# Minibinder substitutions against a bacterial YdhG-like domain-containing protein

Target sequence: MATANKTQPTPEDVDAFISRVDDRKRADSVELISLLSAATGEPAVMWGSSIIGFGARHYRYASGHEGDTPLIGFSPRATALTLYLSLNFDDYTDTLARLGKHKIGKGCLYVKRLSDVDMAVLTELIADSVAAARNMID

Starting binder: DVIEDIIEKYADQPSELLRRVREHIESQKGLYTEESVKKVYEGLKKLESKKNASPKEFRDAIDDFGWVWVQNFLNPK

Predicted complex (target, then binder):
């Protein structure tokens, strides 16, 4: 998760952060917390200023840099709900075709709102991402 | 992203939001295809048409514009 690698867990209360999220995204954020917590077995933790992460893995680069990153996370941004996934999206063309309205970037899945997507398909992507992230454990 | 910062800070100041969004589009458009730039300006026109609408209607229009941005300006060419 390239963007998540530059953030750190923070002591900020996730519920306090959710209370400040735009009301149009708040219900979807609560639903994503439930879904990602269930998929990982981990509680929600703030990472940086706006990322809600679940679980953690330690990484160590060949350069000697090391740190922690969440197994999976999301951020309710002004432009979209951003999910941080550990998937090679080229392997998921058929699955993404069934998802509904979305956009992909490097390591990111962008969704305007959860009502635009098939939640069973999203759950499949989330499960595969968590499995992939667990296989990256140093 | 600069666009998200503009939206968060100026959502209740439509004239200022629109000015700053336009300035940002102008500064970035050279990085994108003509088709993407056209779609973003079309989205901006729709947002501008709601400048004097209720605060809720303007925020709904902001949300629609944000998705147009994601579709077209997320990844430069």
């Amino acid at each position: 998760m390239a963007t998540a690698n530059k953030t750190q867990p923070t002591p900020e209360d996730v519920d306090a952060f959710i209370s400040r999220v735009d009301d149009r995204k708040r219900a979807d954020s609560v639903e994503l917390i439930s879904l990602l917590s269930a998929a990982t077995g981990e509680p929600a933790v703030m990472w940086g200023s706006s990322i809600i992460g679940f679980g953690a893995r330690h990484y160590r680069y060949a350069s000697g840099h090391e740190g922690d990153t969440p197994l999976i996370g999301f951020s309710p941004r002004a432009t979209a709900l951003t999910l941080y996934l550990s998937l090679n999206f080229d392997d998921y063309t058929d699955t993404l075709a069934r998802l509904g309205k979305h956009k992909i970037g490097k390591g990111c899945l962008y969704v305007k709102r959860l009502s635009d997507v098939d939640m069973a398909v999203l759950t499949e992507l989330i499960a595969d991402s968590v499995a992939a992230a667990r296989n990256m454990i140093d | 992203d600069v666009i998200e910062d503009i939206i968060e800070k100026y959502a209740d100041q439509p004239s200022e939001l629109l000015r700053r969004v336009r300035e940002h589009i102008e500064s970035q458009k050279g990085l994108y295809t003509e088709e993407s730039v056209k779609k973003v300006y079309e989205g901006l026109k729709k947002l501008e048409s709601k400048k004097n609408a209720s605060p809720k209607e303007f925020r709904d229009a902001i949300d629609d514009f944000g998705w147009v941005w994601v579709q077209n300006f997320l990844n430069p060419k």

All structures and outcomes here are computed predictions, not laboratory measurements.

## Q71E

The starting binder is the current lead. Its Q71, in helix 4, forms a backbone hydrogen bond with target K103. Here is the call for Q71E: predicted binding is down. The variant cannot be placed reliably on the target, so contacts do not explain why an acid fares poorly near a lysine.

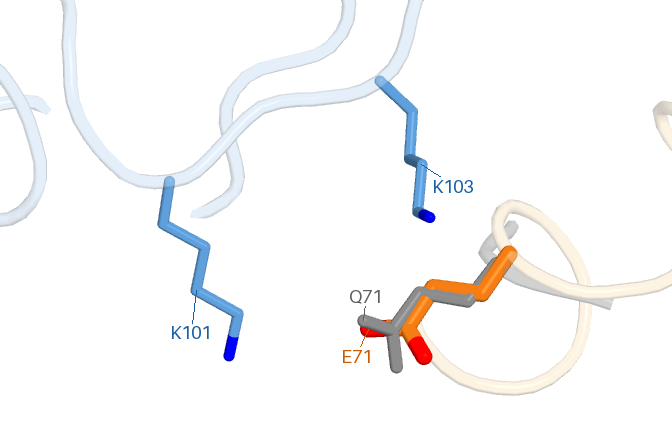
Q71E with target K101 and K103, showing the old side chain in gray, the new one in orange and target residues in blue. Each close-up shows one of several predicted models, with close polar atoms joined by dashes; the description keeps to bonds found in a majority of the models.

## E4P/D64R/Q71I

Binder E4, in helix 1, lies against target R77, A78 and T79, pairing with the arginine and hydrogen-bonding to the threonine. Binder D64 pairs with target K112, and Q71 bonds to target K103. E4P/D64R/Q71I gives a binder predicted to be much poorer than the current lead. Its position is uncertain. Proline may disturb the helix and arginine may repel K112, but the effects cannot be separated.

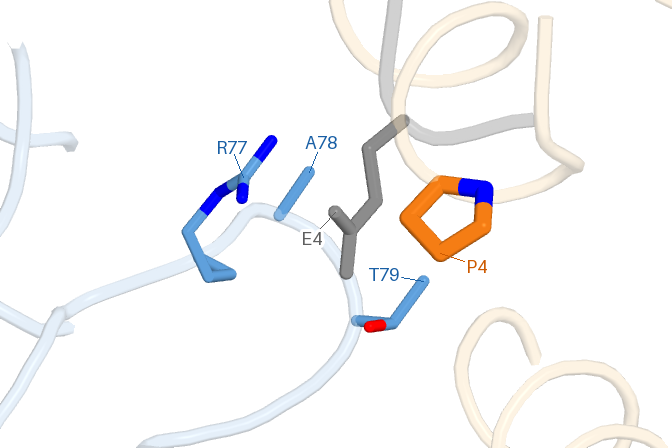
E4P with target R77, A78 and T79, the variant overlaid on the earlier pose.

## D60S/D64Q/G66H

In binder helix 4, D60 and D64 form salt bridges with target R24 and K112, while G66 grazes target T79. Following D60S/D64Q/G66H, the complex shows severely impaired predicted binding. No dependable arrangement emerges. Lost charge pairing, crowding by histidine or both could be responsible.

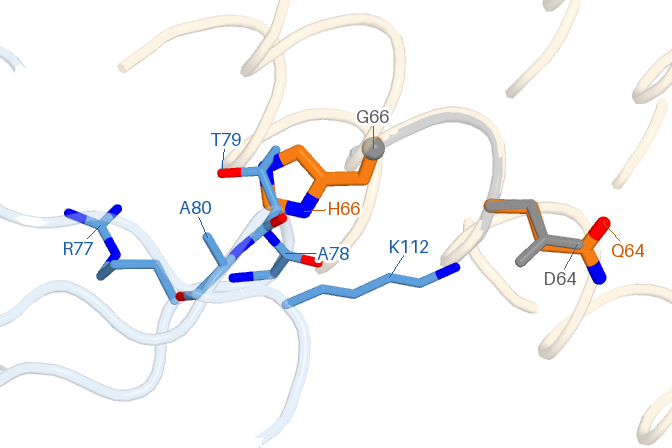
D64Q and G66H with target R77 to A80 and K112, the variant overlaid on the earlier pose.

## E4Y

This step puts an aromatic ring in place of binder E4, the acid contacting target R77, A78 and T79. Set against the current lead, E4Y is about equal in predicted binding and is not kept. The binder sits differently, with Y4 against target K6, so the tie does not show that tyrosine suits the original site.

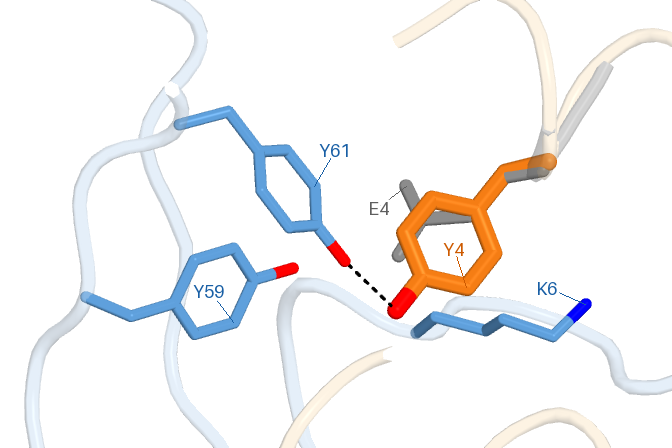
E4Y with target K6, Y59 and Y61, the old binder overlaid on the new pose.

## E4D

This substitution shortens binder E4, the partner of target R77 and T79, while preserving its charge. The call for E4D: predicted binding is sharply up, and the variant becomes the current lead.

D4 gives up the salt bridge but still touches target R77 and hydrogen-bonds to T79, and it now bonds to the backbone of A78 and T79. Binder D5 and E8 gain salt bridges to R77, and E8 also bonds to the A78 backbone. The shorter acid probably fits against the loop's backbone amides while its neighbours take over the arginine.

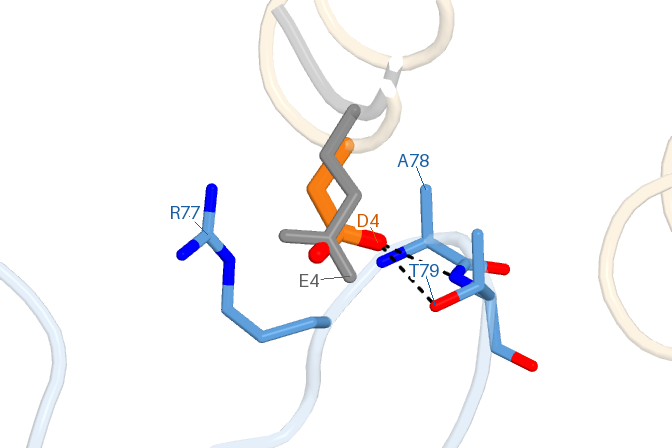
E4D with target R77, A78 and T79.

## D5E/I7L/G66T

Binder D5 pairs with target R77, I7 rests on target A78, and G66 brushes target T79. With D5E/I7L/G66T, the design is expected to be a far poorer binder than the current lead. Its contacts are unresolved. Branched threonine may crowd the target loop, though any of the substitutions could contribute.

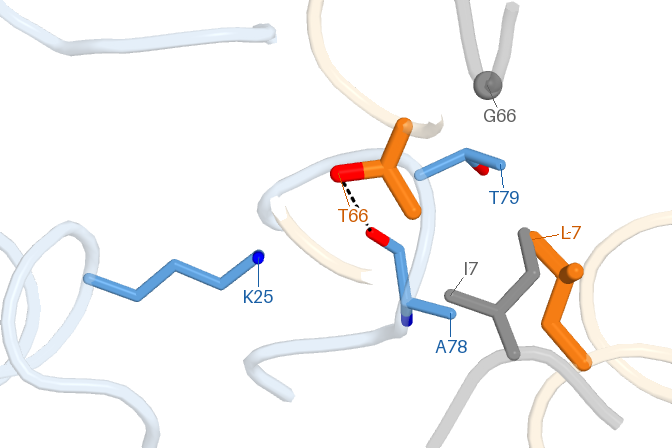
G66T and I7L with target K25, A78 and T79.

## D5W

Binder D5, in helix 1, forms a salt bridge with target R77. Following D5W, the modelled complex shows greatly impaired binding. The binder has no reliable placement. Tryptophan cannot supply the negative charge, and its bulk may also be hard to accommodate.

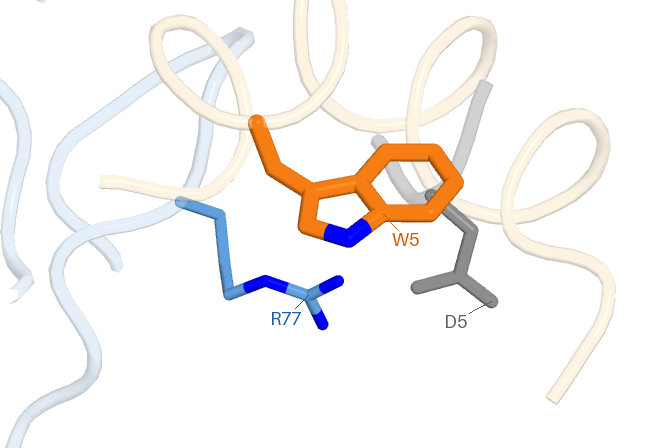
D5W with target R77, the variant overlaid on the earlier pose.

## D4N

Binder D4 hydrogen-bonds to the target loop at A78 and T79, and asparagine is its neutral counterpart. Compared with the current lead, D4N has inferior predicted binding. N4 makes the same contacts, although the binder shifts. Charge therefore seems to matter alongside length, perhaps because a carboxylate accepts stronger hydrogen bonds and complements nearby target R77.

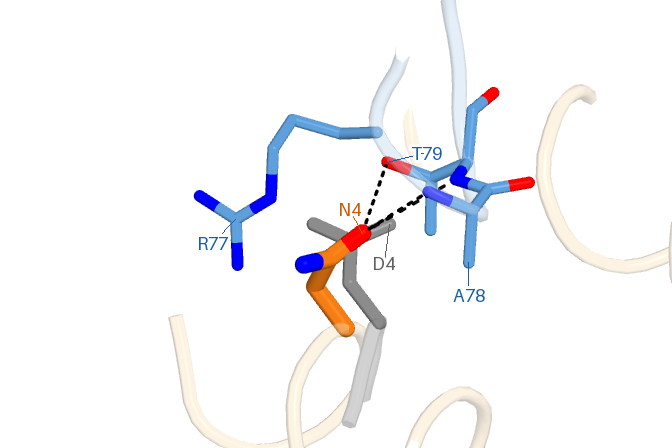
D4N with target R77, A78 and T79.

## L74R

Binder L74, in the loop after helix 4, leans on target K103 and Y110. For L74R, the call is that predicted binding is down. The binder adopts another pose, with R74 against target Y59 and M136 and near the like charge of R57. A positive side chain probably suits the original, lysine-rich patch less well than leucine does.

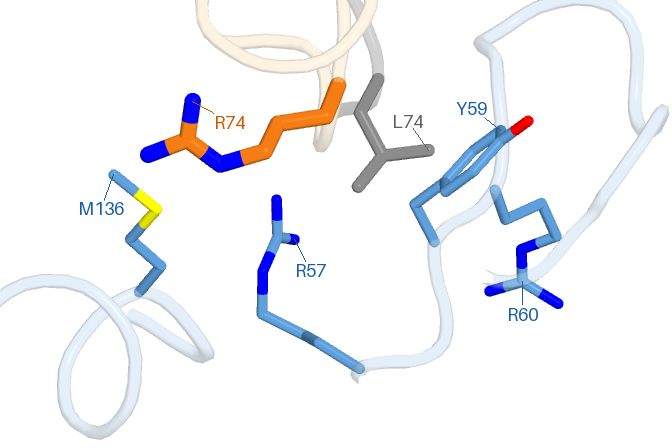
L74R with target R57, Y59, R60 and M136, the old binder overlaid on the new pose.

## D5F/D60E/G66P

Binder D5 pairs with target R77, while D60 and G66 only skim target R24 and T79 in the current lead. D5F/D60E/G66P makes what is predicted to be a much poorer binder. No clear binding mode remains. Phenylalanine removes a charge and proline may break helix 4, and either could account for the drop.

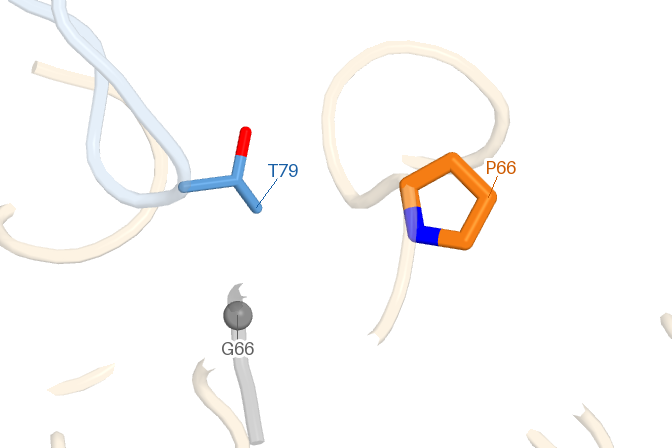
G66P with target T79, the variant overlaid on the earlier pose.

## G66L

This step changes only binder G66, which makes glancing contact with target T79. Following G66L, computed binding is severely impaired. The complex is poorly defined, but glycine plausibly lets helix 4 approach the target loop where a larger residue would not fit. That agrees with the earlier combinations carrying histidine, threonine or proline here.

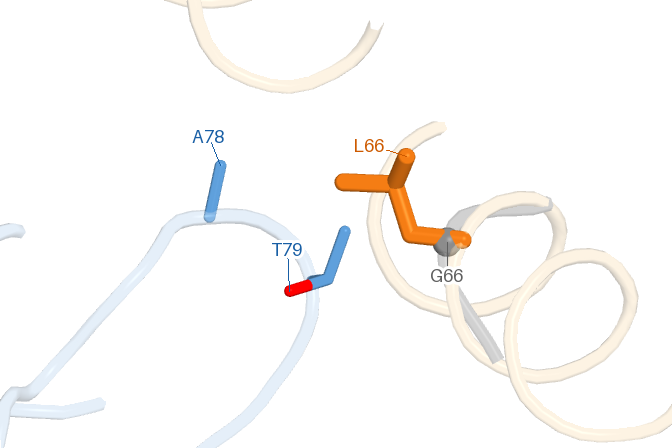
G66L with target A78 and T79.

## E8W/W67H/L74I

Binder E8 engages target R77 and A78, and L74 touches target K103 and Y110. Binder W67 spreads across target A80, K101, H102, Y110, V111 and K112. Against the current lead, the E8W/W67H/L74I variant is far inferior in predicted binding. Its geometry is uncertain. Histidine would cover less surface than tryptophan, but losing the acid or reshaping the leucine may also count.

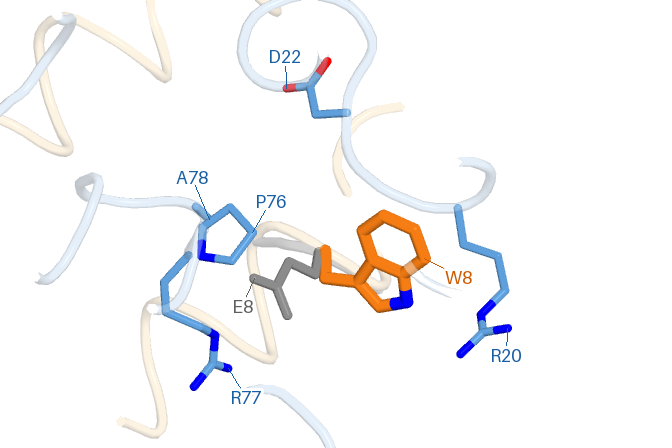
E8W with target R20, D22 and P76 to A78, the variant overlaid on the earlier pose.

## V70Q

Binder V70, in helix 4, nestles against target T79, K103 and Y110. Here is the call for V70Q: predicted binding is far down. Q70 touches and hydrogen-bonds to T79 but loses K103 and Y110, and binder W67 loses contact with target A80. The added hydrogen bond apparently cannot make up for compact nonpolar packing.

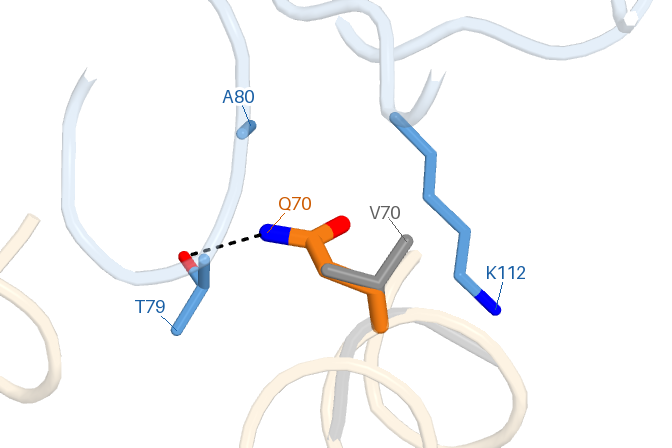
V70Q with target T79, A80 and K112, the old binder overlaid on the new pose.

## I7F/D63K/D64Y

Binder I7 contacts target A78, and D64 pairs with target K112. Binder D63 pairs with target R24 but also lies near the target's acidic D22. I7F/D63K/D64Y yields a binder expected to be much poorer than the current lead. It cannot be positioned with confidence. Removing acids from a largely basic patch may outweigh any relief near D22, and phenylalanine may add crowding.

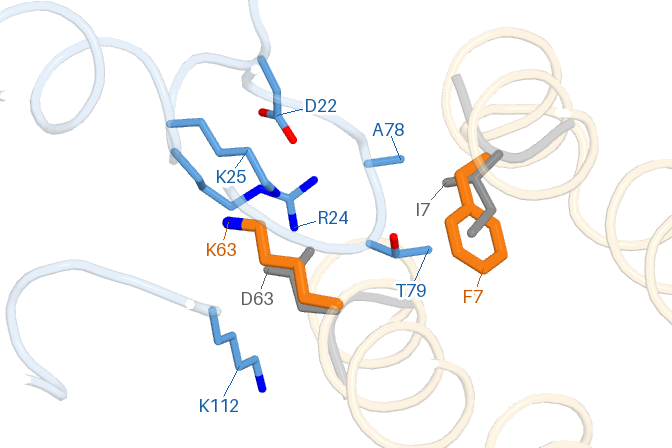
D63K and I7F with target D22, R24, K25, A78, T79 and K112, the variant overlaid on the earlier pose.

## I7L/K9E/N75E

In binder helix 1, I7 rests on target A78 and K9 has no consistent partner. Binder N75, in the terminal loop, lightly brushes target K103, I104 and G105. Following I7L/K9E/N75E, the complex shows greatly improved predicted binding, and these substitutions join E4D in the current lead.

L7 still meets A78, and E9 makes no lasting contact. E75 settles against target G105 and hydrogen-bonds to the backbone of target K106. Binder L74 now reaches both residues, while binder Q71 loses its bond to K103. Better anchoring of the loop is a plausible cause, as is extra negative charge facing a basic site, but no substitution is tested alone.

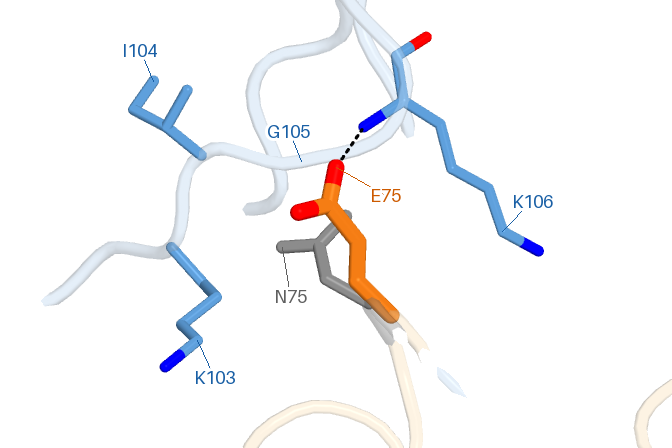
N75E with target K103, I104, G105 and K106.

## L74P

Binder L74 now lies against target K103, G105, K106 and Y110. Set against the current lead, L74P is inferior in computed binding. P74 retains only K103, and binder E75 no longer rests against G105, although binder Q71 regains its backbone bond to K103. Proline is probably too short and rigid to span this patch.

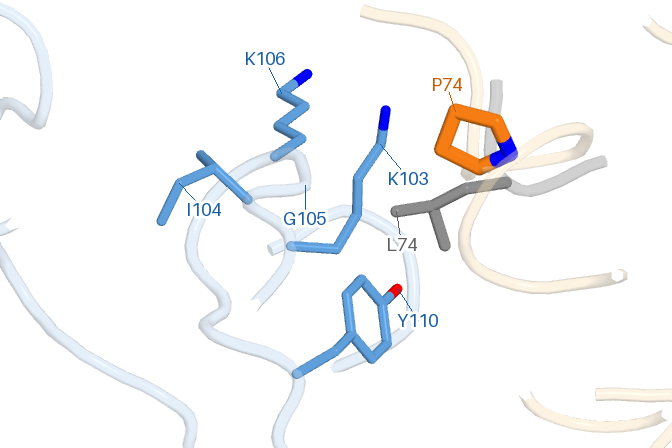
L74P with target K103 to K106 and Y110.

## E8V/D63L/W67Q

Binder E8 engages target R77 and A78, and D63 now forms salt bridges with target K25, K112 and R113. Binder W67 covers the surface around target Y110. The call for E8V/D63L/W67Q: predicted binding is steeply down. No trustworthy contacts can be assigned. The loss of acids and of the large aromatic ring may both contribute.

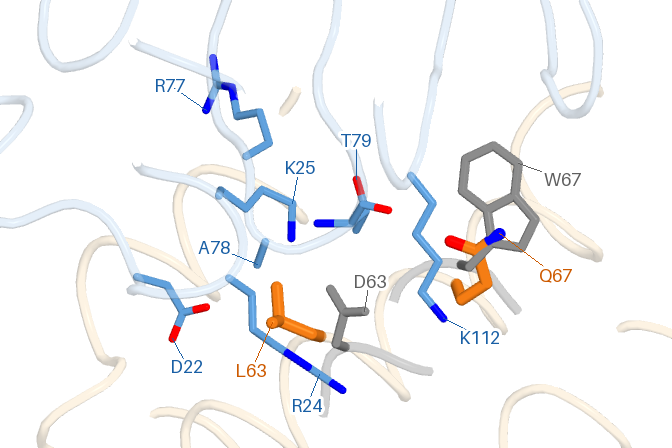
W67Q and D63L with target D22, R24, K25, R77 to T79 and K112.

## L7F

Binder L7, in helix 1, sits against target A78. With L7F, the binder is predicted to be far poorer than the current lead. F7 touches target A78 and T79, but binder D5 and E8 lose their salt bridges to target R77, and E8 loses its bond to the A78 backbone. The larger ring likely pushes the helix out of register with these polar partners.

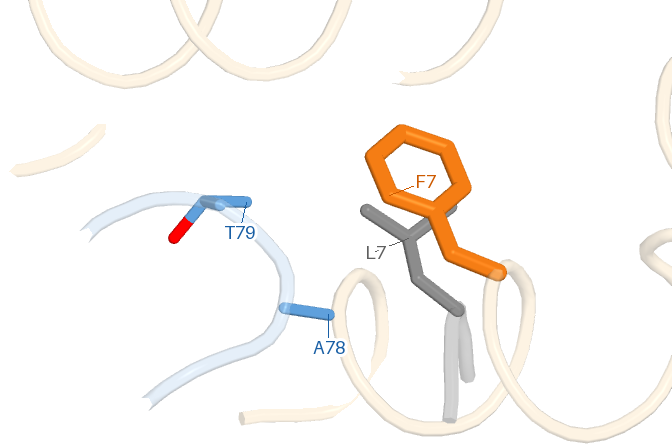
L7F with target A78 and T79.

## E4D/I7L/K9E/N75E

The best design of the series carries E4D/I7L/K9E/N75E. Its interface is modelled with confidence, and its predicted binding is far better than that of the starting binder.

Final sequence: DVIDDILEEYADQPSELLRRVREHIESQKGLYTEESVKKVYEGLKKLESKKNASPKEFRDAIDDFGWVWVQNFLEPK

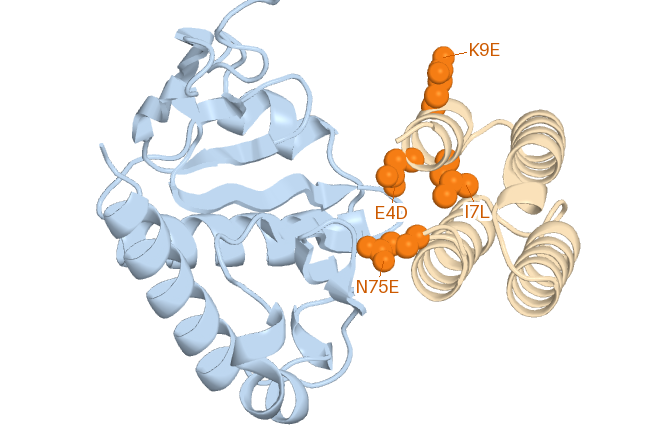
The whole final complex, with the target in pale blue, the binder in pale orange and side chains that differ from the start as orange spheres.

## What this target wants from a binder

The predictions favor acidic side chains around a nonpolar centre. In binder helix 1, they favor aspartate at position 4 for the backbone of target A78 and T79, with D5 and E8 pairing with target R77. Position 7 suits an aliphatic residue such as leucine or isoleucine.

In binder helix 4, they favor glycine at 66 and compact, nonpolar valine at 70. W67 covers the surface around target Y110, while D60, D63 and D64 face the target's basic R24, K25, K112 and R113. The tryptophan and these acids are changed only in combinations, so their individual weight is uncertain. In the binder's loop, leucine at 74 spans target K103, G105, K106 and Y110, and glutamate at 75 may help by bonding to the K106 backbone.

The predictions argue against bulky aromatics at binder positions 5 and 7, a neutral amide at 4 or 70, a larger residue at 66, glutamate at 71, and arginine or proline at 74.